A methionine on a strand of the target, a bacterial cytoplasmic protein, offered its backbone for hydrogen bonding at the edge of a largely hydrophobic site. A 64-residue helical minibinder was modelled against this site. All the structures and binding outcomes described here were predicted, not measured.

Target sequence: MPDSAESQQIDFTVDKDNLYREESVTDLKVASIRCMTPVKADGSEDPSRSRIYYGSTQLMTPEGPLPIQSQLSATSLQEAMEEFPGAMKKALDQTIDRLKQMQQQEQQQQPQQPKQGGSRIYTPYE

Starting binder: SLMDLLLNMSPEEQASFMLQLYRNIGMSKEEVLRIFRRMYEEGSPEQRRRVLEGRREFLRRARQ

Predicted complex (target, then binder):
Amino acid sequence: MPDSAESQQIDFTVDKDNLYREESVTDLKVASIRCMTPVKADGSEDPSRSRIYYGSTQLMTPEGPLPIQSQLSATSLQEAMEEFPGAMKKALDQTIDRLKQMQQQEQQQQPQQPKQGGSRIYTPYE
Amino acid sequence: SLMDLLLNMSPEEQASFMLQLYRNIGMSKEEVLRIFRRMYEEGSPEQRRRVLEGRREFLRRARQ
């Protein structure tokens, strides 16, 4: 690679302190749950770090599959399965509401500030 | 955005999408109907007519 300090060296060194064994389970219908089990450099499990779980699903749309994903707070596969429906609902709801929520928040907060002289809720915030 | 995609679906496509939420993800009918309400509130007059039809079709198919 050319010798340029700013952008042309890629560090391919493995971070031996941040290794995980990755496993995936699926019901072949709706759920994909990915489990990241921390391991030490020799491949044995590292009990000093917690497992990480991710849930994902795909929703079919006329434009193709729409992935919905969320990191889960679960610390076991059974907990991950219990959390999965709620996490997917929340991730979808956040995607649907993002623009609307920001728009409503601006409107509600702006009209709520009184102006001098008794201005009321219907006045756009200044 | 997902809202724009939903509003541009036909009523049959809207019902099919919502049935995935209801049957596959396990949303309650009430949760799905709240999404339809949001679509109605954000839609143009033409989109609102489609949303009402899509909601009716969803409810009909959810009984099956």

In the starting model, the binder's Gln20 hydrogen-bonded to the backbone of that methionine, Met60. The binder's first two helices covered the target's Leu59, Thr61, Pro62 and Leu66, while its third lay against the target helix bearing Lys89, Ile96, Asp97 and Lys100. Each trial mutated the working design, the best binder so far, and was compared with it.

Trial 1, Ile25Val/Ile35Arg/Glu41Arg, was predicted to be very harmful, and no reliable complex emerged. Ile25 had rested on the target's Thr57, Leu59 and Met88, and Ile35 on its Ile96, while Glu41 had no steady partner. Shortening one hydrophobic side chain and charging another could each have spoiled the packing.

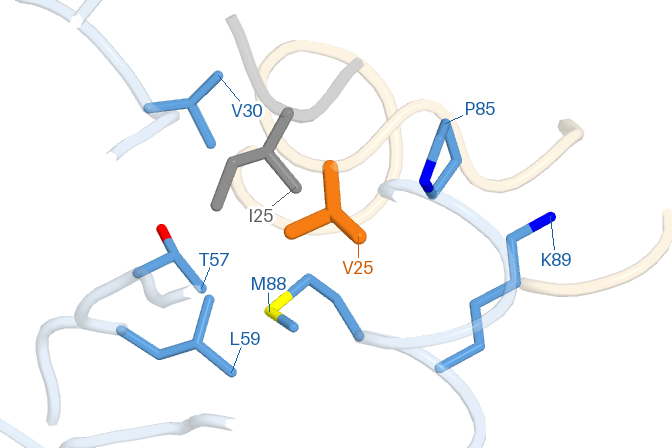
Ile25Val near the target's Thr57, Leu59 and Met88, with the old side chain gray, the new one orange and target residues blue. Here and below, any dashes link polar atoms that lie close in one sampled model; the text counts only contacts that most of the models share.

Trial 2, Leu5Ser/Leu6Phe, ranked lower. In the first helix, Leu5 had packed against the target's Thr61 and Glu63, whereas serine only hydrogen-bonded to Glu63. Phe6 lost leucine's faint contact with the target's Ile96, and the binder shifted. The new hydrogen bond may have been poor compensation for the lost nonpolar surface.

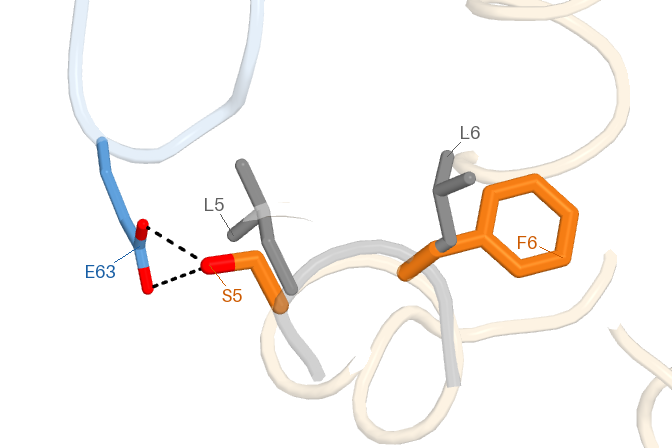
Leu5Ser/Leu6Phe with the target's Glu63, the old binder laid onto the new pose.

Trial 3, Glu13Arg/Arg38Phe, was predicted to destabilize the complex severely, leaving the binder's placement uncertain. Glu13 had lain against the target's Pro62, and Arg38 had formed a salt bridge with its Asp97. Either the charge reversal or the rigid aromatic ring could have been responsible.

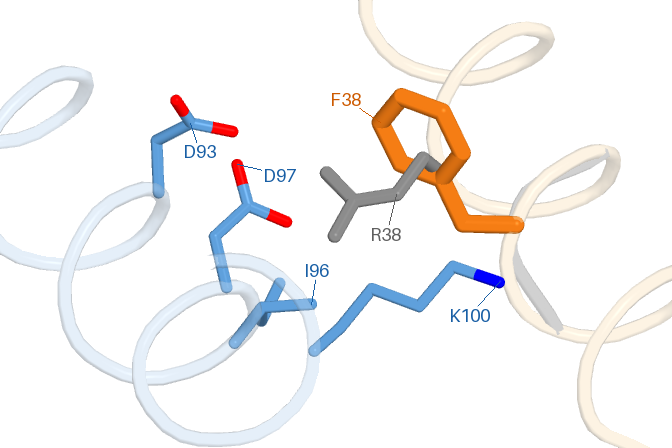
Arg38Phe, laid onto the earlier pose, near the target's Asp93, Ile96, Asp97 and Lys100.

Trial 4, Leu5His/Leu6Ile/Gln20Ile, ranked far lower and gave no trustworthy pose. Isoleucine lacks the amide with which Gln20 reached the target's Met60 backbone, and histidine made position 5 more polar. Both were plausible costs, but they could not be separated from the change at position 6.

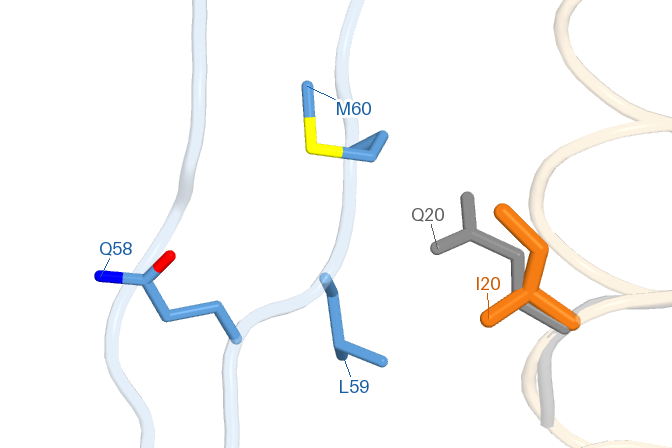
Gln20Ile, laid onto the earlier pose, beside the target's Gln58, Leu59 and Met60.

Trial 5, Ser16Glu/Leu21Ala/Glu53Ala, was predicted to be harmless but brought no gain, so the starting binder remained the working design. Positions 16 and 53 had no steady target contacts. Leu21 had packed on the target's Leu59 and Leu92, while alanine merely grazed Leu59. New contacts, including binder Phe17 with target Leu66, may have made up the difference.

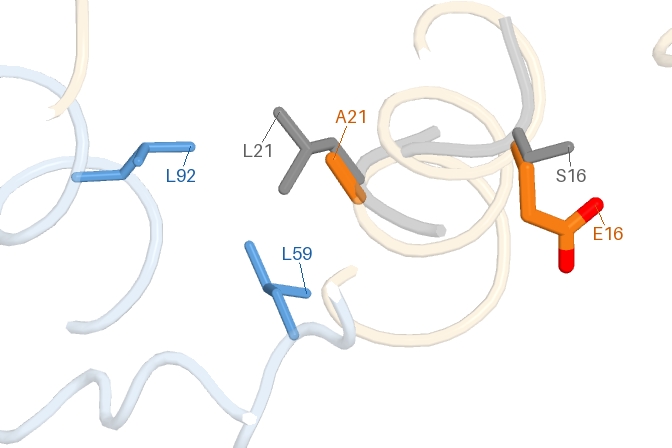
Leu21Ala and Ser16Glu, with the target's Leu59 and Leu92.

Trial 6, Leu6Asp/Ile25Phe, was predicted to be strongly harmful, with no dependable binding arrangement. Aspartate put a charge where leucine had brushed the target's hydrophobic Ile96. Phenylalanine may also have been too bulky for the space beside the target's Leu59 and Met88.

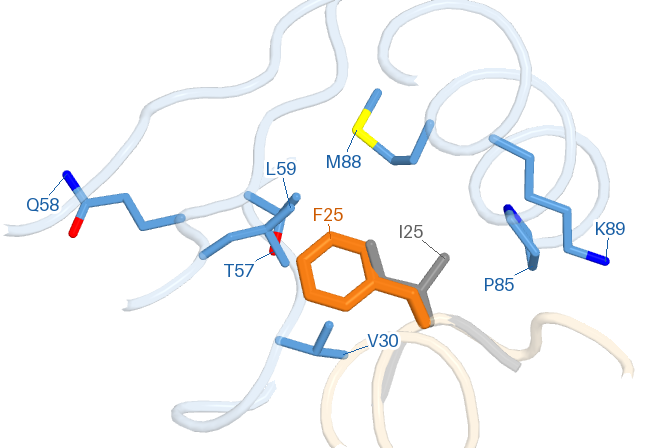
Ile25Phe, laid onto the earlier pose, near the target's Thr57, Leu59 and Met88.

Trial 7, Ile25Leu/Leu33Asp, ranked higher and became the working design. At the end of the second helix, Leu25 kept the contact with the target's Met88 but gave up Thr57 and Leu59. Asp33, replacing a leucine with no steady partner, touched Ile121 and hydrogen-bonded to Tyr125 in the target's C-terminal tail, which the binder's Arg37 and Tyr40 also met. The gain could have come from the tail contacts or from leucine's different branching.

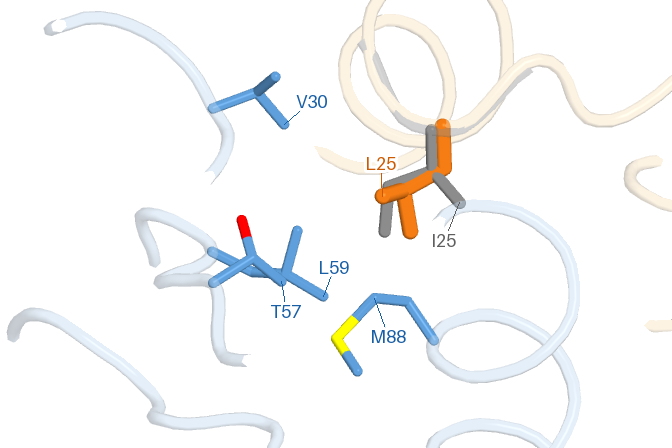
Ile25Leu near the target's Val30, Thr57, Leu59 and Met88, the old binder laid onto the new pose.

Trial 8, Asp4Asn, ranked about level and was not kept. Asp4 had no steady target contact, and asparagine only skimmed the target's Leu99. Contacts with the target's Ile121 and Glu126 disappeared without evident cost, suggesting that they contributed little.

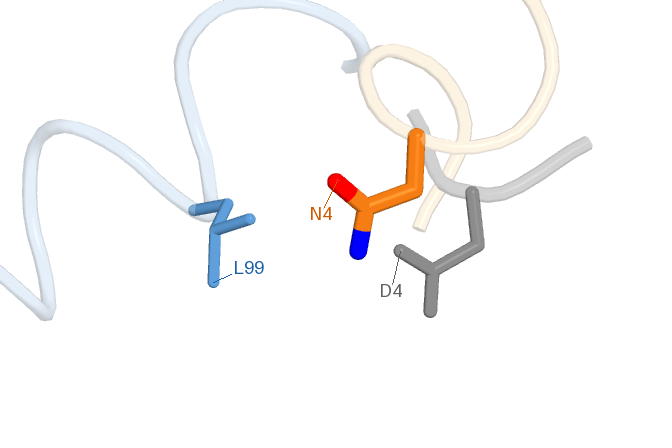
Asp4Asn beside the target's Leu99.

Trial 9, Gln20Phe/Leu21Trp, was predicted to destabilize the complex greatly, and no convincing pose remained. Phenylalanine could not supply glutamine's hydrogen bond to the target's Met60. Two adjacent aromatic side chains may also have crowded the target's Leu59, which both original residues had touched.

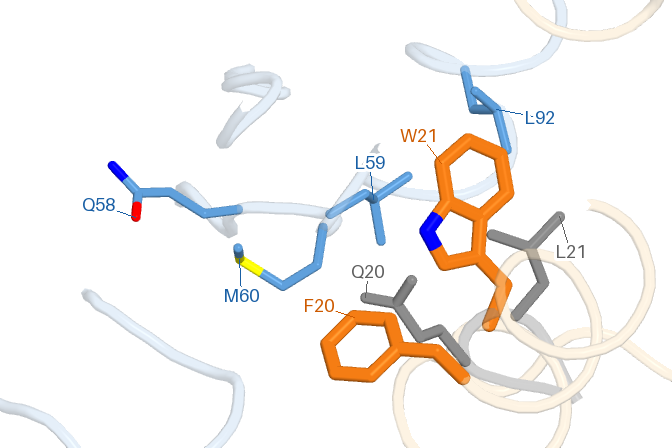
Gln20Phe/Leu21Trp, laid onto the earlier pose, with the target's Gln58, Leu59, Met60 and Leu92.

Trial 10, Ser16Arg/Leu21Pro/Glu42Met, was predicted to be helpful, and all three mutations were carried forward. Glu42 had scarcely reached the target's Lys100, but methionine packed against Lys100 and Gln103 and made a backbone hydrogen bond with the latter. Its flexible, nonpolar chain plausibly suited the hydrocarbon stems of those residues. Pro21 retained the target's Leu92 but not Leu59, and Arg16 found no steady partner. The binder's Leu2 and Met3 also gained the target's Leu99, so no single mutation could be credited.

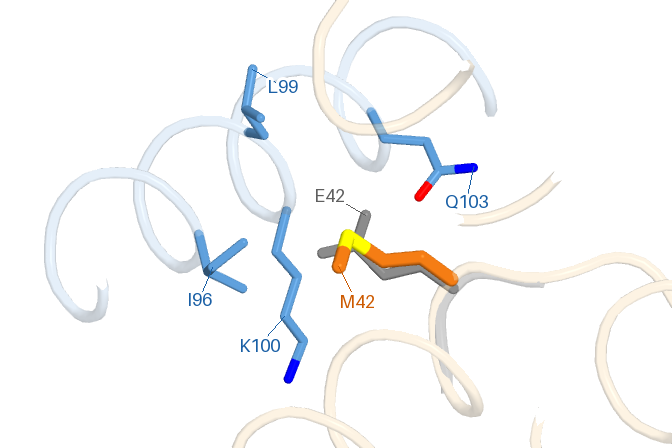
Glu42Met near the target's Ile96, Leu99, Lys100 and Gln103, the old binder laid onto the new pose.

Trial 11, Arg48Glu, ranked far lower, and the complex could no longer be modelled with confidence. Arg48, in the fourth helix, had no steady target contact, so the contacts did not explain this result. Reversing its charge might have disturbed the binder's fold or its longer-range attraction to the acidic target.

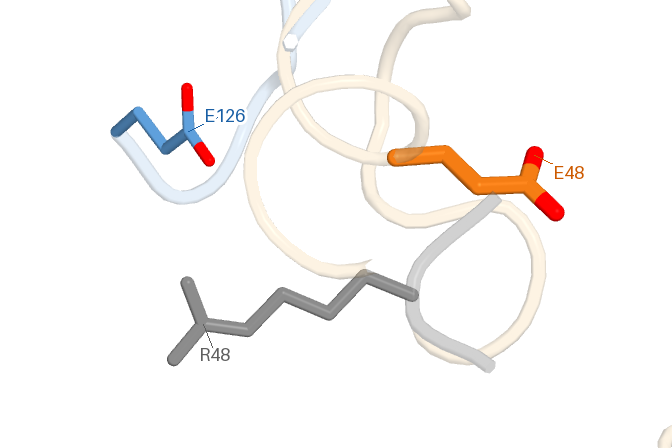
Arg48Glu, laid onto the earlier pose, with the target's Glu126.

Trial 12, Glu31Trp/Arg38His/Pro45Trp, was predicted to be very harmful. Glu31 had formed a salt bridge with the target's Lys89; tryptophan instead packed on Leu92 and hydrogen-bonded to Asp93. Arg38 had by now paired with the target's Asp93 and Asp97 and leaned on Ile96, whereas histidine touched only Lys100. Position 45 stayed out of contact. Lost charge pairing was a possible cause, as was the loss of packing between binder Ile35 and target Leu92.

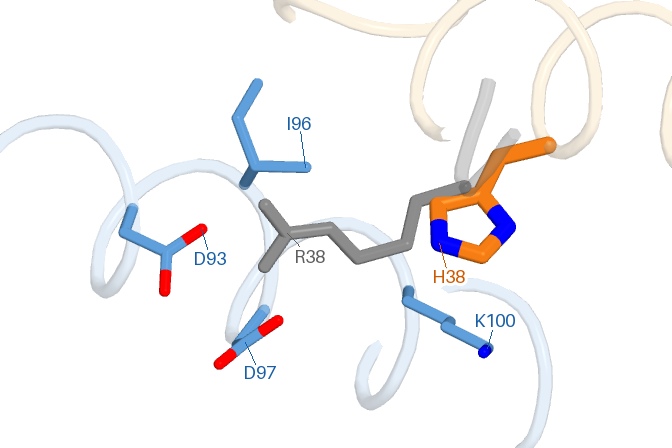
Arg38His near the target's Asp93, Ile96, Asp97 and Lys100.

Trial 13, Gln20Trp/Leu25Ile, ranked much lower. The binder adopted a different pose, in which Trp20 lay on the target's Thr61, Leu66, Leu92 and Ile96, without the hydrogen bond to Met60. Position 25 moved from the target's Phe84, Met88 and Lys89 to Ile96. Since Ile25 had supported the starting pose, tryptophan was the likelier cause of the rearrangement.

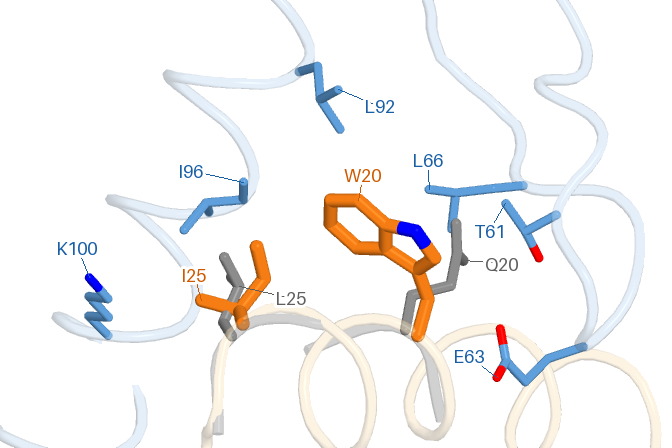
Gln20Trp/Leu25Ile with the target's Thr61, Leu66, Leu92 and Ile96, the old binder laid onto the new pose.

Trial 14, Arg38Ile, was predicted to stabilize the complex and joined the working design. Isoleucine gave up arginine's salt bridges and packed on the target's Ile96 and Lys100. One helical turn away, the binder's Arg34 took over the pairing with Asp93 and Asp97. This single mutation thus appeared to add nonpolar packing while leaving the target's acids partnered. The phenylalanine and histidine tried earlier may have fitted less well, though both had come with other mutations.

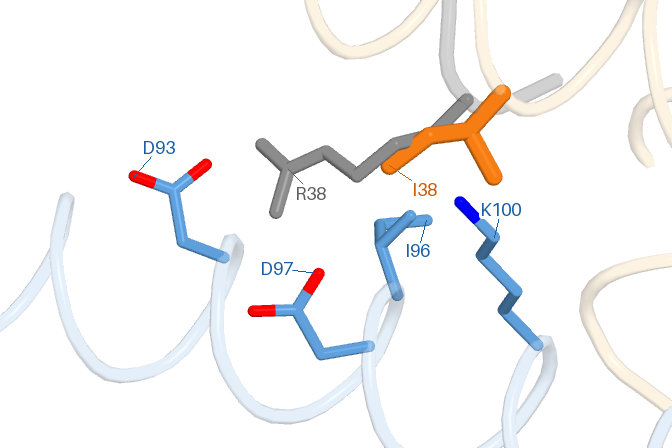
Arg38Ile near the target's Asp93, Ile96, Asp97 and Lys100.

Trial 15, Asn24Asp/Ile35Arg, was predicted to be severely harmful and yielded no credible pose. Asn24 had touched the target's Val30, and Ile35 its Leu92 and Ile96. Both mutations brought charge to hydrophobic surfaces, where shedding water is costly. Ile35Arg had accompanied the same collapse in trial 1, making it the stronger suspect.

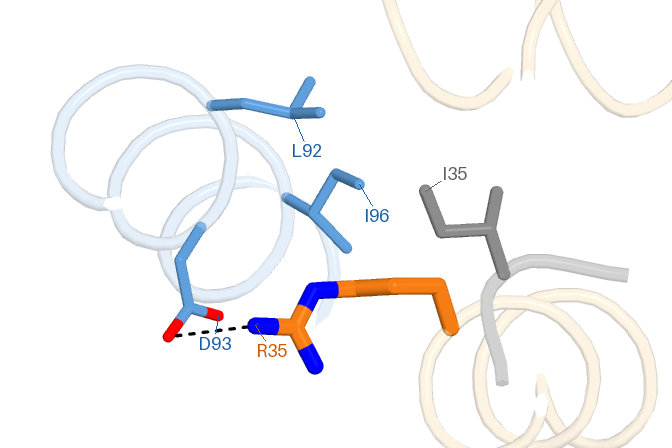
Ile35Arg near the target's Leu92, Asp93 and Ile96.

Trial 16, Ser10Thr, was predicted to be neutral and was not retained. Neither residue made steady target contact from the loop between the first two helices, so the added methyl group probably had little to act on.

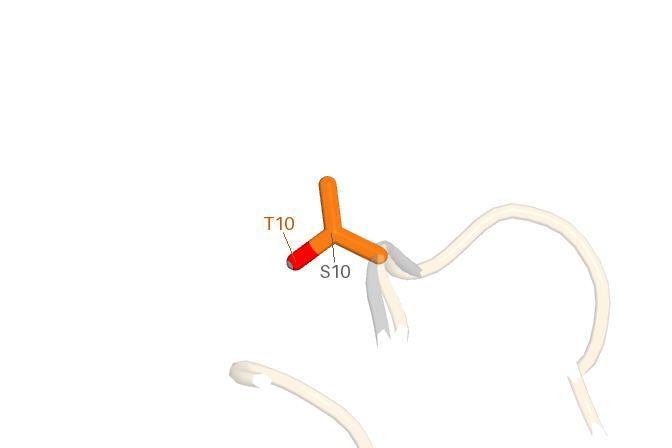
Ser10Thr, the old binder laid onto the new pose, with no target residue close enough to draw.

The best design overall came from trial 14 and carried Ser16Arg/Leu21Pro/Ile25Leu/Leu33Asp/Arg38Ile/Glu42Met. It ranked far higher than the starting binder and had a confidently predicted interface, which did not include the target's tail.

Final binder: SLMDLLLNMSPEEQARFMLQPYRNLGMSKEEVDRIFRIMYEMGSPEQRRRVLEGRREFLRRARQ

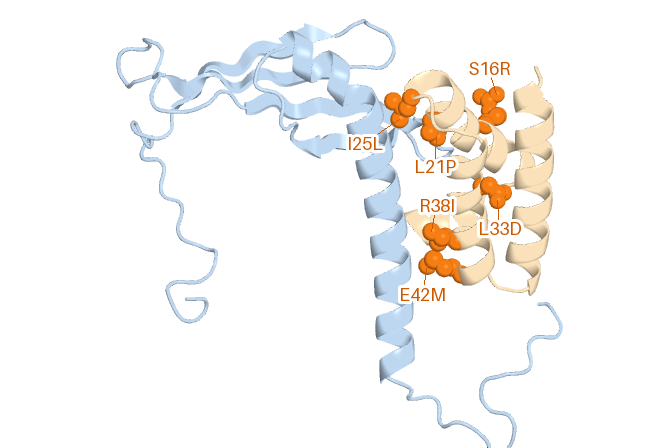
The final complex, with the target pale blue, the binder pale orange and the side chains that differ from the start as orange spheres.

The predictions favored nonpolar coverage of the target's helix: binder Leu25 on Met88, Ile35 on Leu92 and Ile96, and Ile38 and Met42 extending along Ile96, Leu99, Lys100 and Gln103. Of these, only Ile38 was tested alone. Charged partners bordered this strip, with binder Glu31 pairing with Lys89, Arg34 with Asp93 and Asp97, and Glu41 with Lys100. Across the site, the binder's Leu2, Leu5, Met9 and Phe17 covered the target's surface from Leu59 to Leu66, and Gln20 supplied the hydrogen bond to Met60. Binder position 21 accepted small side chains, and positions 4 and 10 tolerated conservative changes.

The predictions disfavored reversing the charge of binder Arg48. They also went against designs that replaced Gln20 with a hydrophobic residue, put arginine at position 35, made position 5 polar or placed aromatic rings at 21, 25, 31 or 38, although each of those changes was seen only alongside others.